Recognition of ribosomal protein eL33 by an antibody Fv

The target is large ribosomal subunit protein eL33: MKGKILSYRRGRRKQNVNQMLIEVENVTSKEDAEKLVGKKLVWETPGGREIKGELIAVHGGKGVLRAKFERNLPGQSITTFVEIEG

The starting antibody Fv has these heavy and light variable domains: VH: EVQLVESGGGLVQPGGSLRLSCAASGFTVSSYAMHWVRQAPGKGLEWVAEFESNYDLPYYADSVKGRFTISADTSKNTAYLQMNSLRAEDTAVYYCARVNYEKYGGQRELRLAYWGQGTLVTVSS VL: DIQMTQSPSSLSASVGDRVTITCRASQSISNILAWYQQKPGKAPKLLIYSASILQSGVPSRFSGSRSGTDFTLTISSLQPEDFATYYCQQLRSGPRTFGQGTKVEIK

Predicted complex (target, then binder):
Amino acid sequence: MKGKILSYRRGRRKQNVNQMLIEVENVTSKEDAEKLVGKKLVWETPGGREIKGELIAVHGGKGVLRAKFERNLPGQSITTFVEIEG
Amino acid sequence: EVQLVESGGGLVQPGGSLRLSCAASGFTVSSYAMHWVRQAPGKGLEWVAEFESNYDLPYYADSVKGRFTISADTSKNTAYLQMNSLRAEDTAVYYCARVNYEKYGGQRELRLAYWGQGTLVTVSS
Amino acid sequence: DIQMTQSPSSLSASVGDRVTITCRASQSISNILAWYQQKPGKAPKLLIYSASILQSGVPSRFSGSRSGTDFTLTISSLQPEDFATYYCQQLRSGPRTFGQGTKVEIK
């Protein structure tokens, strides 16, 4: 399944660059998002590098999730897609 | 007619610095990951670094991390390897290469299809 | 880091011989492995990628195969121009590590 990178996670004072907000296709409720916590995901670069991550928590009530990747993603990853297992 | 031409090799003292250039033609450097691979005299190939300049995504081998910096200048269509704090074990022919990547039916197809001729770096006191 | 253990380190063969070179990955790399040929004083030349796909312009006597984490390059009938050093490289993840090389020499 696919997810879209929406943004870095934001706190009250600053952007949290080690977590990304992910919108998953056909996931619009907190209940459905909770089923995806723990799933692995991959962001692929045009140069063939895979950056692996994991959906670590639900964010808000509309099905958005937080992801943490093995390294922080560049800002240009925002609006691009990730592959989510299973 | 993809071509890669390395330059900037030479003799340097331990602790010194050198910048290698990889001039590219037949493609745009920012569209591909550019790699550096080295080969010490009489030894095998060692991957050194790669960089996707469009995403500012550098990666380094542990042996060079903190000493080497990979970069690119898209206006000159050229990749660079800045080598600082050089050591005798950095003595090698340095190649630049372009990765080819396609995804076909879920299969990832990665390889270093294009290589330059290499430039020799000798680190000697 | 993924280590690539290549064997043998060298071999002697005659023209017409079948030659087999192996690489073992220290962990799964799927099929994301390339084989290169290098002659003295020259840059490496890509032979095979994705474990078994022949690069354009490479003779069909070269083939590659995979069994789990074990990868094989085969030259079905060695030609005079095939005396060279061969390297595998994993491109799955992390540092894009090479095997240590296999030198193929005239017997």
């Amino acid at each position: 399944m696919k997810g879209k990178i929406l943004s870095y996670r934001r706190g009250r004072r600053k952007q949290n660059v080690n977590q990304m907000l992910i919108e998953v296709e056909n996931v619009t409720s907190k209940e459905d998002a909770e089923k995806l916590v723990g799933k692995k995901l991959v962001w692929e670069t045009p140069g063939g590098r895979e950056i692996k991550g994991e959906l670590i928590a639900v964010h808000g009530g509309k099905g958005v999730l937080r992801a943490k990747f093995e390294r922080n993603l560049p800002g240009q990853s925002i609006t691009t897609f990730v592959e989510i297992e299973g | 007619e993809v071509q890669l031409v390395e330059s900037g090799g030479g003799l340097v003292q331990p602790g010194g610095s050198l910048r290698l250039s990889c001039a590219a033609s037949g493609f745009t450097v920012s569209s591909y990951a550019m790699h550096w691979v080295r080969q010490a005299p009489g030894k095998g190939l060692e991957w050194v670094a790669e960089f996707e300049s469009n995403y500012d995504l550098p990666y380094y081998a542990d042996s060079v991390k903190g000493r080497f910096t990979i970069s690119a200048d898209t206006s000159k269509n050229t990749a660079y390897l800045q080598m600082n704090s050089l050591r005798a074990e950095d003595t090698a022919v340095y190649y630049c290469a372009r990765v080819n990547y396609e995804k076909y039916g879920g299969q990832r197809e990665l390889r270093l299809a294009y290589w330059g001729q290499g430039t020799l770096v000798t680190v000697s006191s | 880091d993924i280590q690539m253990t290549q064997s043998p380190s060298s071999l002697s063969a005659s023209v017409g011989d079948r030659v087999t070179i192996t690489c073992r990955a220290s962990q799964s790399i799927s099929n994301i492995l390339a084989w290169y040929q290098q002659k003295p004083g020259k840059a490496p030349k890509l032979l095979i990628y994705s474990a078994s796909i022949l690069q354009s312009g490479v003779p069909s006597r070269f083939s590659g195969s995979r069994s789990g984490t074990d990868f094989t390059l085969t030259i079905s009938s060695l030609q005079p121009e095939d005396f060279a050093t061969y390297y595998c490289q994993q491109l799955r993840s992390g540092p894009r590590t090479f095997g240590q090389g296999t030198k193929v020499e005239i017997k």

The site centres on target residues W43 to K52, where two strands flank a turn at P46 and G47. Nearby lie target R71 and P74, in a loop, and Q76, in a helix. The antibody meets this surface with heavy CDR-H2 and CDR-H3 and light CDR-L3. Numbering is sequential along each chain, and residues marked heavy or light belong to the antibody.

All structures and effects described here come from computer models, and none has been checked by experiment. Each mutant is built on and compared with the template, the best design up to that point.

Heavy E52→N with heavy E102→D is predicted to be harmful. In the template, heavy E52 in CDR-H2 hydrogen-bonds to target T45 and the backbone of G47, while heavy E102 makes no lasting contact. The mutant has no reliable binding pose. A shorter, neutral amide may serve the turn poorly, though the swaps are not tested apart.

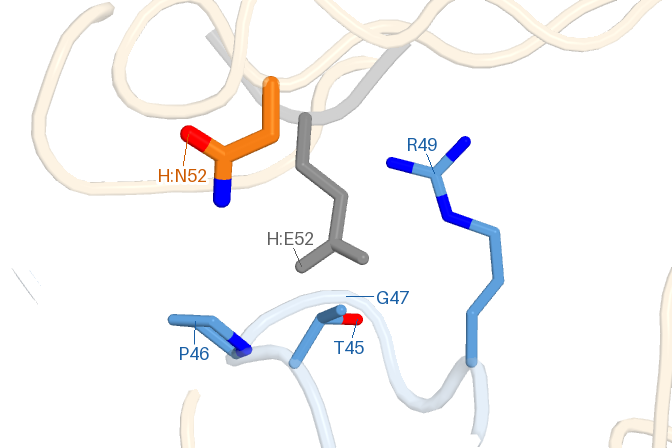
Heavy E52→N near target T45, P46, G47 and R49, with the old side chain gray, the new one orange and the target blue. Here and below, any dashes link polar atoms that lie close in one sampled model; the text counts only contacts that most of the models share.

Predicted affinity is lower for a mutant combining heavy Y55→R, Y59→D and R108→K with light R92→Y. Heavy Y55 originally rests on target P46, P74 and Q76, and heavy Y59 on target R49 and R71. Heavy R108 pairs with target E44 and E50, and light R92 also with target E50. The mutant cannot be placed with confidence, and no single swap can be blamed.

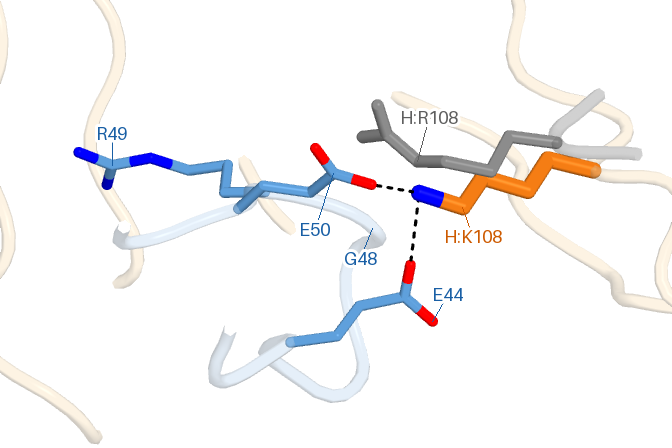
Heavy R108→K beside target E44, G48, R49 and E50.

Heavy R108→P with heavy L110→E underperforms in silico. Proline cannot supply the arginine's salt bridges or its side-chain hydrogen bonding at target G48, and glutamate puts a charge where leucine lay against that glycine. Either could explain why the pose becomes uncertain.

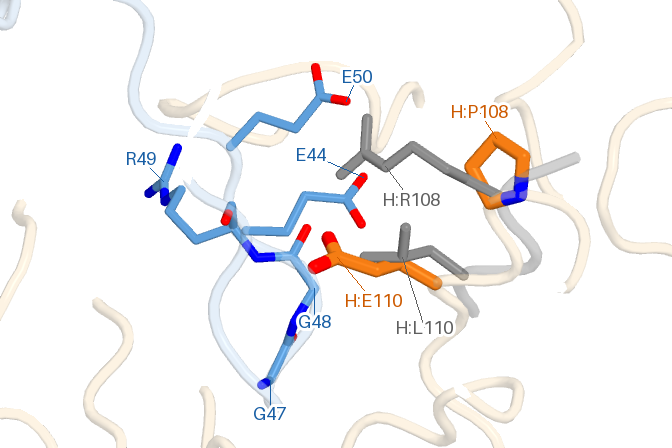
Heavy R108→P and L110→E, overlaid on the template's pose, with target E44 and G47 to E50.

Heavy A33→G, in CDR-H1, is predicted to be harmless but no help. Both residues only graze target G47. Heavy L57 gains contacts with target R49, I51 and R71, while heavy N54, heavy Y59 and light G94 lose some, perhaps in an even exchange. The template is kept.

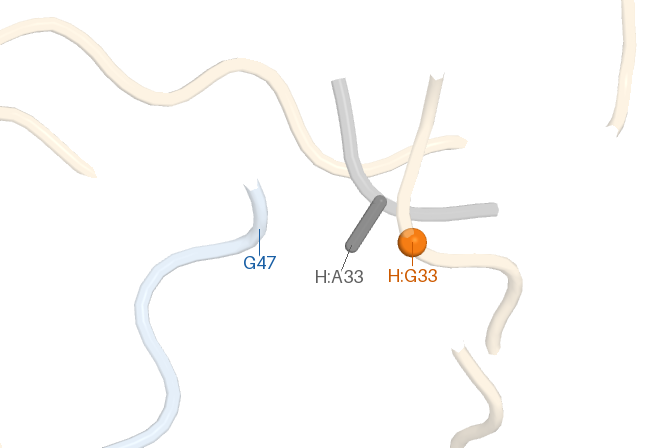
Heavy A33→G next to target G47.

Heavy Q107→E together with light R92→N is expected to enhance affinity. Heavy position 107 has no steady contact in either form. Light N92 gives up the salt bridge to target E50, so that pairing is evidently dispensable, and heavy Y59 gains a hydrogen bond to target R71. Less positive charge may suit a site rich in basic residues, but the contacts do not settle the cause. Both swaps enter the template.

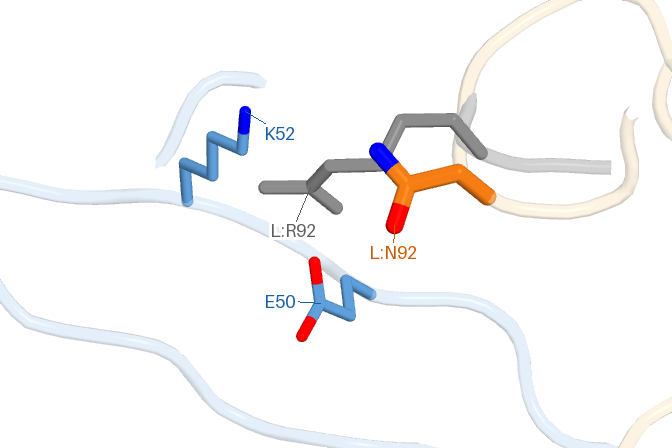
Light R92→N near target E50 and K52.

Light P95→H leaves predicted affinity essentially unchanged. The proline merely brushes target R49 and the histidine makes no persistent contact, so little is at stake. The swap is not kept.

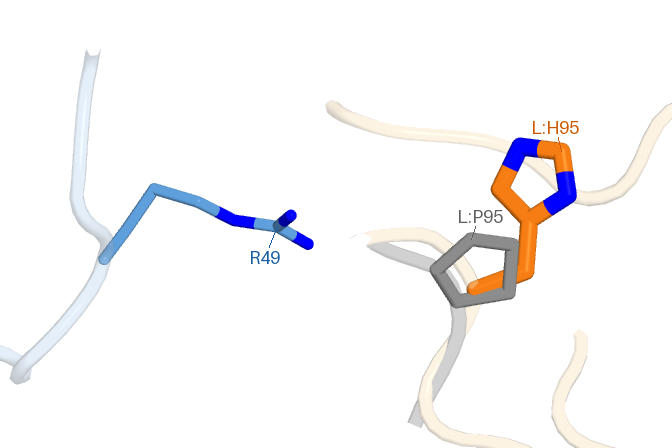
Light P95→H near target R49.

A mutant carrying heavy L57→I, V99→T and Y101→T with light R96→D is predicted to be very harmful. In the template, heavy L57 lies on target T45 and P74, heavy V99 skims target G47, and light R96 lies against target R49 despite their like charges. Heavy Y101 covers the target turn and hydrogen-bonds to E44. Losing that ring is a plausible cause, but with several swaps and no trustworthy pose, this remains a guess.

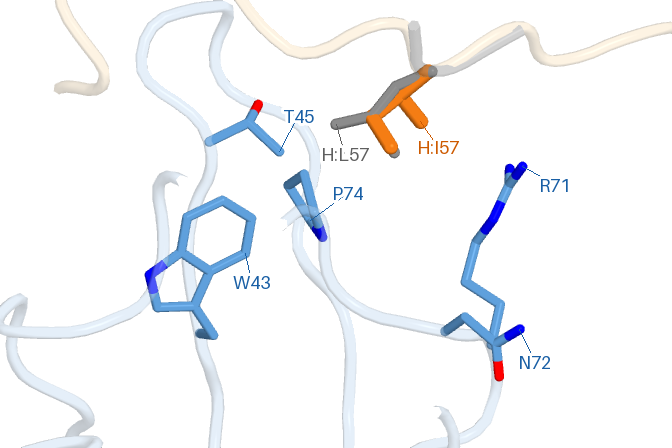
Heavy L57→I, overlaid on the template's pose, with target W43, T45, R71, N72 and P74.

Heavy Y55→K, on its own, is expected to reduce affinity sharply. The tyrosine sat against target P46, P74 and Q76, and with lysine the model finds no dependable pose. Proline rings offer a charge no partner, so this patch probably rejects cationic side chains, which also fits the earlier mutant with arginine here.

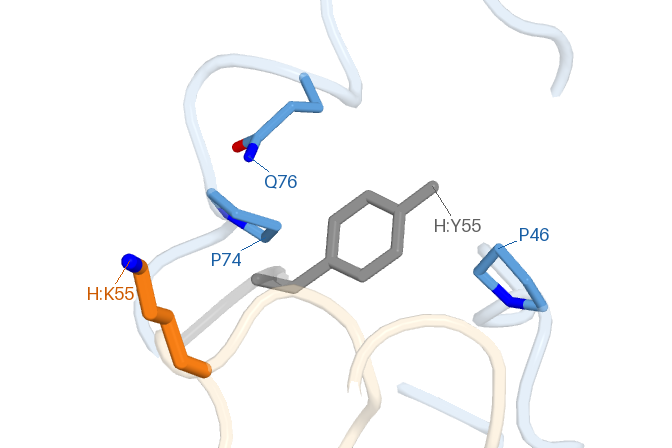
Heavy Y55→K, overlaid on the template's pose, with target P46, P74 and Q76.

Heavy Y59→W outperforms the template in silico and is carried forward. Tryptophan loses the hydrogen bond to target R71 but still lies against R49 and R71, and now reaches target I51. A broader ring seems well suited to a nonpolar spot flanked by arginines, even though heavy E52 and L110 lose some packing against the target's glycines.

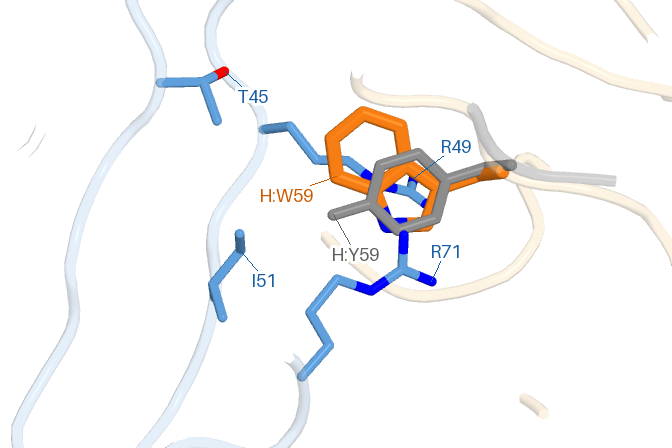
Heavy Y59→W among target T45, R49, I51 and R71.

With heavy Y55→I, predicted affinity is higher, and this mutant becomes the template. The tyrosine touched target W43, P46, P74 and Q76, whereas isoleucine settles on T45, P74 and Q76. The gain comes although heavy L57 leaves target P74 and heavy R108 loses its salt bridge to target E44. The patch apparently wants nonpolar bulk and has no need of an aromatic ring.

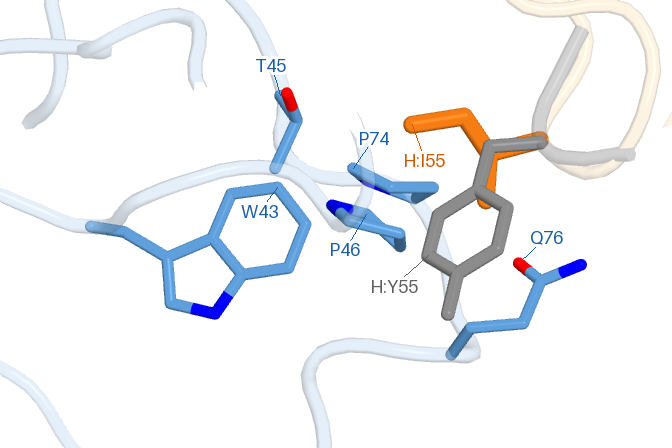
Heavy Y55→I with target W43, T45, P46, P74 and Q76.

Heavy Y101→N, in CDR-H3, underperforms badly in silico. The tyrosine spanned target P46, G47 and G48 and hydrogen-bonded to E44, while asparagine holds only P46, by packing and a backbone hydrogen bond. The pose shifts, bringing new hydrogen bonds elsewhere but parting heavy W59 from target I51 and heavy P58 from target R71. Glycines leave the backbone exposed, and a flat ring probably covers it better than a small side chain can.

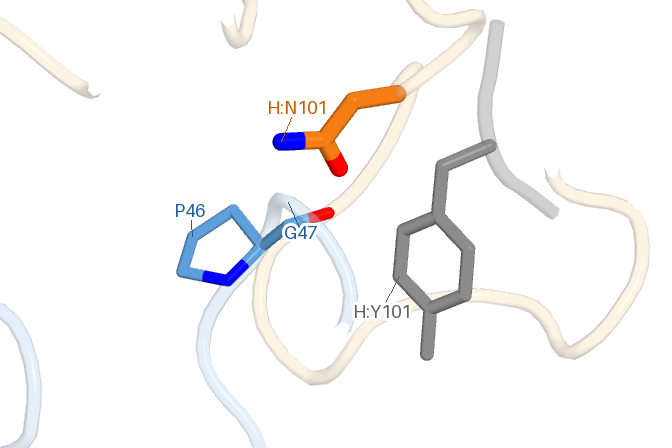
Heavy Y101→N at target P46 and G47, with the old binder laid onto the new pose.

Predicted affinity falls steeply for heavy E52→S with heavy L57→Q. Serine is probably too short for the glutamate's bonds to target T45 and G47, and glutamine is more polar than the leucine that lay on target T45 and R71. No convincing pose emerges to separate these effects.

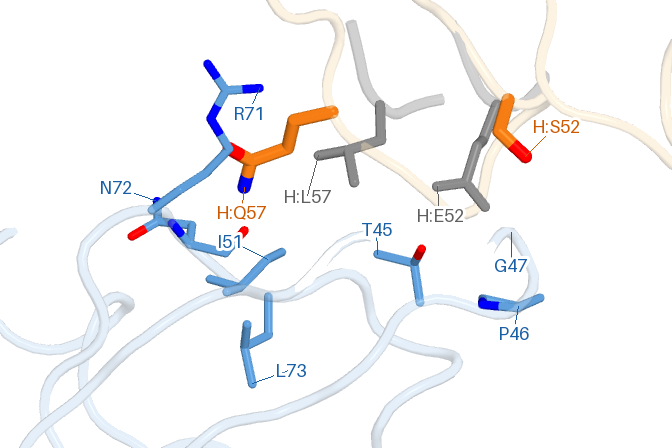
Heavy L57→Q and E52→S, overlaid on the template's pose, with target T45 to G47, I51 and R71 to L73.

The single swap heavy E52→Y is predicted to be strongly harmful. Tyrosine leans on target P46 but forfeits the hydrogen bonds to T45 and the G47 backbone. Heavy L57 regains target P74 and heavy R108 its bridge to target E44, without making up the loss. The turn appears to need a well-placed hydrogen-bond acceptor more than added bulk.

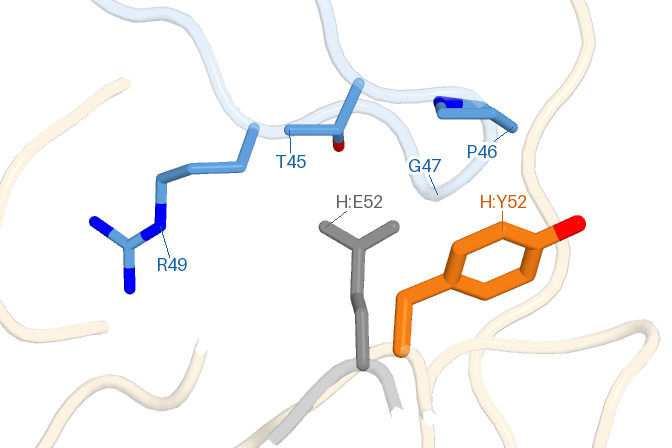
Heavy E52→Y near target T45, P46, G47 and R49.

Heavy E52→K with heavy R108→H is expected to reduce affinity greatly. Lysine cannot accept hydrogen bonds from the turn, and histidine, shorter and mostly neutral, is a poor substitute for the arginine that bonded to target G48 and E50. The pose is unresolved, and either swap may be responsible.

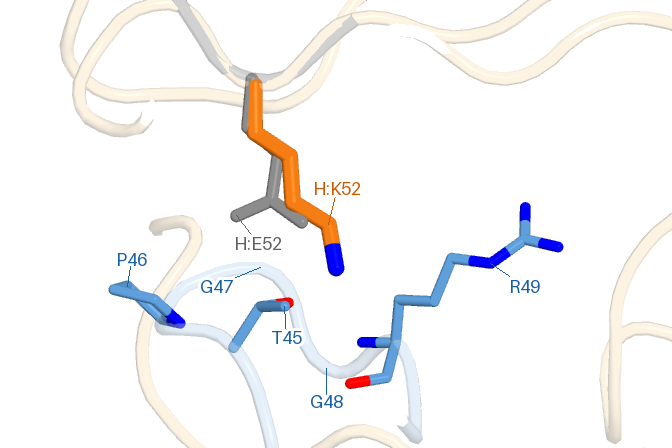
Heavy E52→K, overlaid on the template's pose, with target T45 to R49.

Heavy N54→S with heavy Y101→S gives much lower predicted affinity. Heavy S54 keeps the hydrogen bond that its backbone makes to target Q76. Heavy S101, however, only skirts target G47 and G48 and loses the bond to E44, making the missing ring the likelier cause.

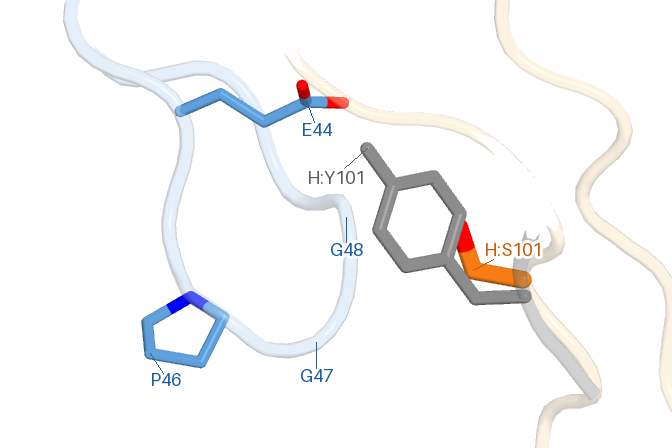
Heavy Y101→S facing target E44, P46, G47 and G48.

Light S93→R, in CDR-L3, is predicted to be harmful. The serine made only glancing contact with target K52. Arginine brings a positive charge close to that lysine, and repulsion is the natural inference.

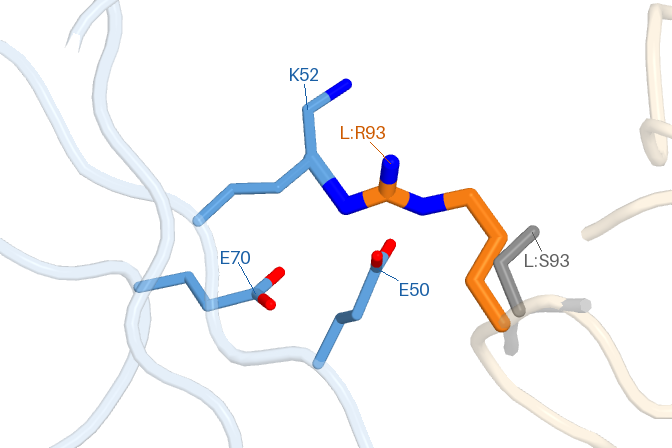
Light S93→R near target E50, K52 and E70.

Heavy E50→D, L57→I and V99→L with light S93→D together outperform the template in silico, and all are kept. Heavy D50 retains the salt bridge to target R49, with less packing. Heavy I57 sits on target P74 instead of T45 and R71, and heavy L99 just reaches target G47. Light D93 forms a salt bridge with target K52, an appealing counterpart to the arginine result, although its share of the gain is not isolated.

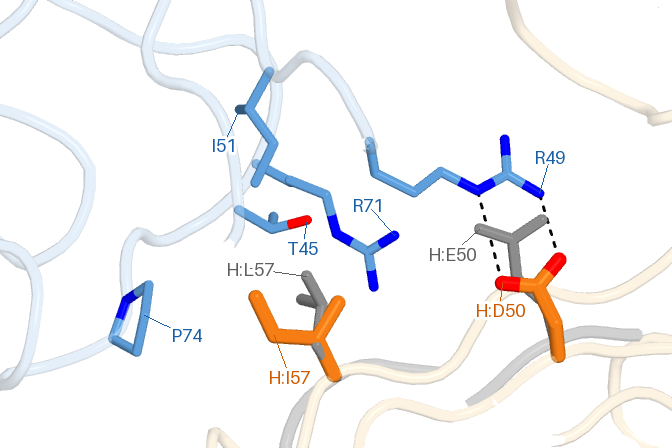
Heavy L57→I and E50→D with target T45, R49, I51, R71 and P74.

Heavy D50→E with heavy Y101→D is expected to reduce affinity severely. Heavy E50 still pairs with target R49, as in earlier templates. Heavy D101 loses steady contact with the target, and heavy K103 loses its salt bridge to target E44. The aspartate is the stronger suspect, since it leaves the turn uncovered and puts an acid where tyrosine bonded to an acid.

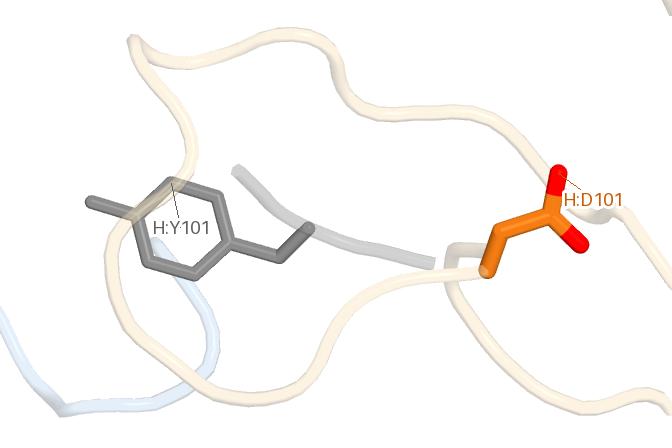
Heavy Y101→D, with the old binder laid onto the new pose and no target residue close enough to draw.

The best design carries heavy E50→D, Y55→I, L57→I, Y59→W, V99→L and Q107→E, with light R92→N and S93→D. It far outperforms the starting antibody in silico, and its interface is modelled with confidence.

Its sequences are: VH: EVQLVESGGGLVQPGGSLRLSCAASGFTVSSYAMHWVRQAPGKGLEWVADFESNIDIPWYADSVKGRFTISADTSKNTAYLQMNSLRAEDTAVYYCARLNYEKYGGERELRLAYWGQGTLVTVSS VL: DIQMTQSPSSLSASVGDRVTITCRASQSISNILAWYQQKPGKAPKLLIYSASILQSGVPSRFSGSRSGTDFTLTISSLQPEDFATYYCQQLNDGPRTFGQGTKVEIK

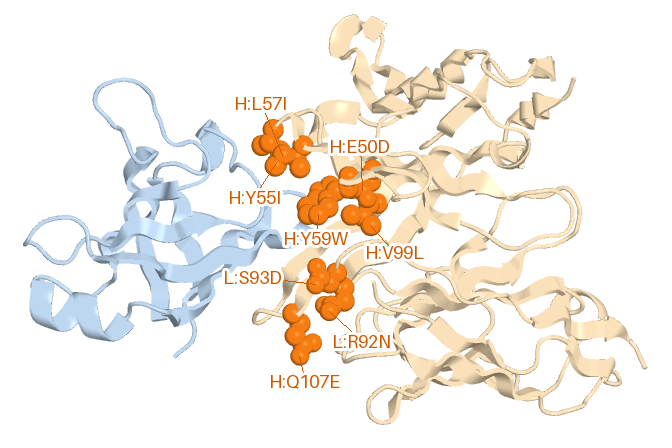
The final complex, with the target pale blue, the antibody pale orange and the changed side chains as orange spheres.

The predictions favor a binder that grips the target's T45 to G48 turn, with glutamate at heavy 52 to accept hydrogen bonds and tyrosine at heavy 101 to cover the backbone and reach target E44. Beside the turn they favor nonpolar side chains: isoleucine at heavy 55 against target P74, and tryptophan at heavy 59 across target R49, I51 and R71. Complementary charges complete the modelled interface, with an acid at heavy 50 for target R49, aspartate at light 93 for target K52, and heavy K103 and R108 for target E44 and E50, though these pairings are not tested singly. The models argue against positive charge at heavy 55 or light 93, small polar residues at heavy 101 and replacement of heavy E52, and, less directly, against giving up heavy R108.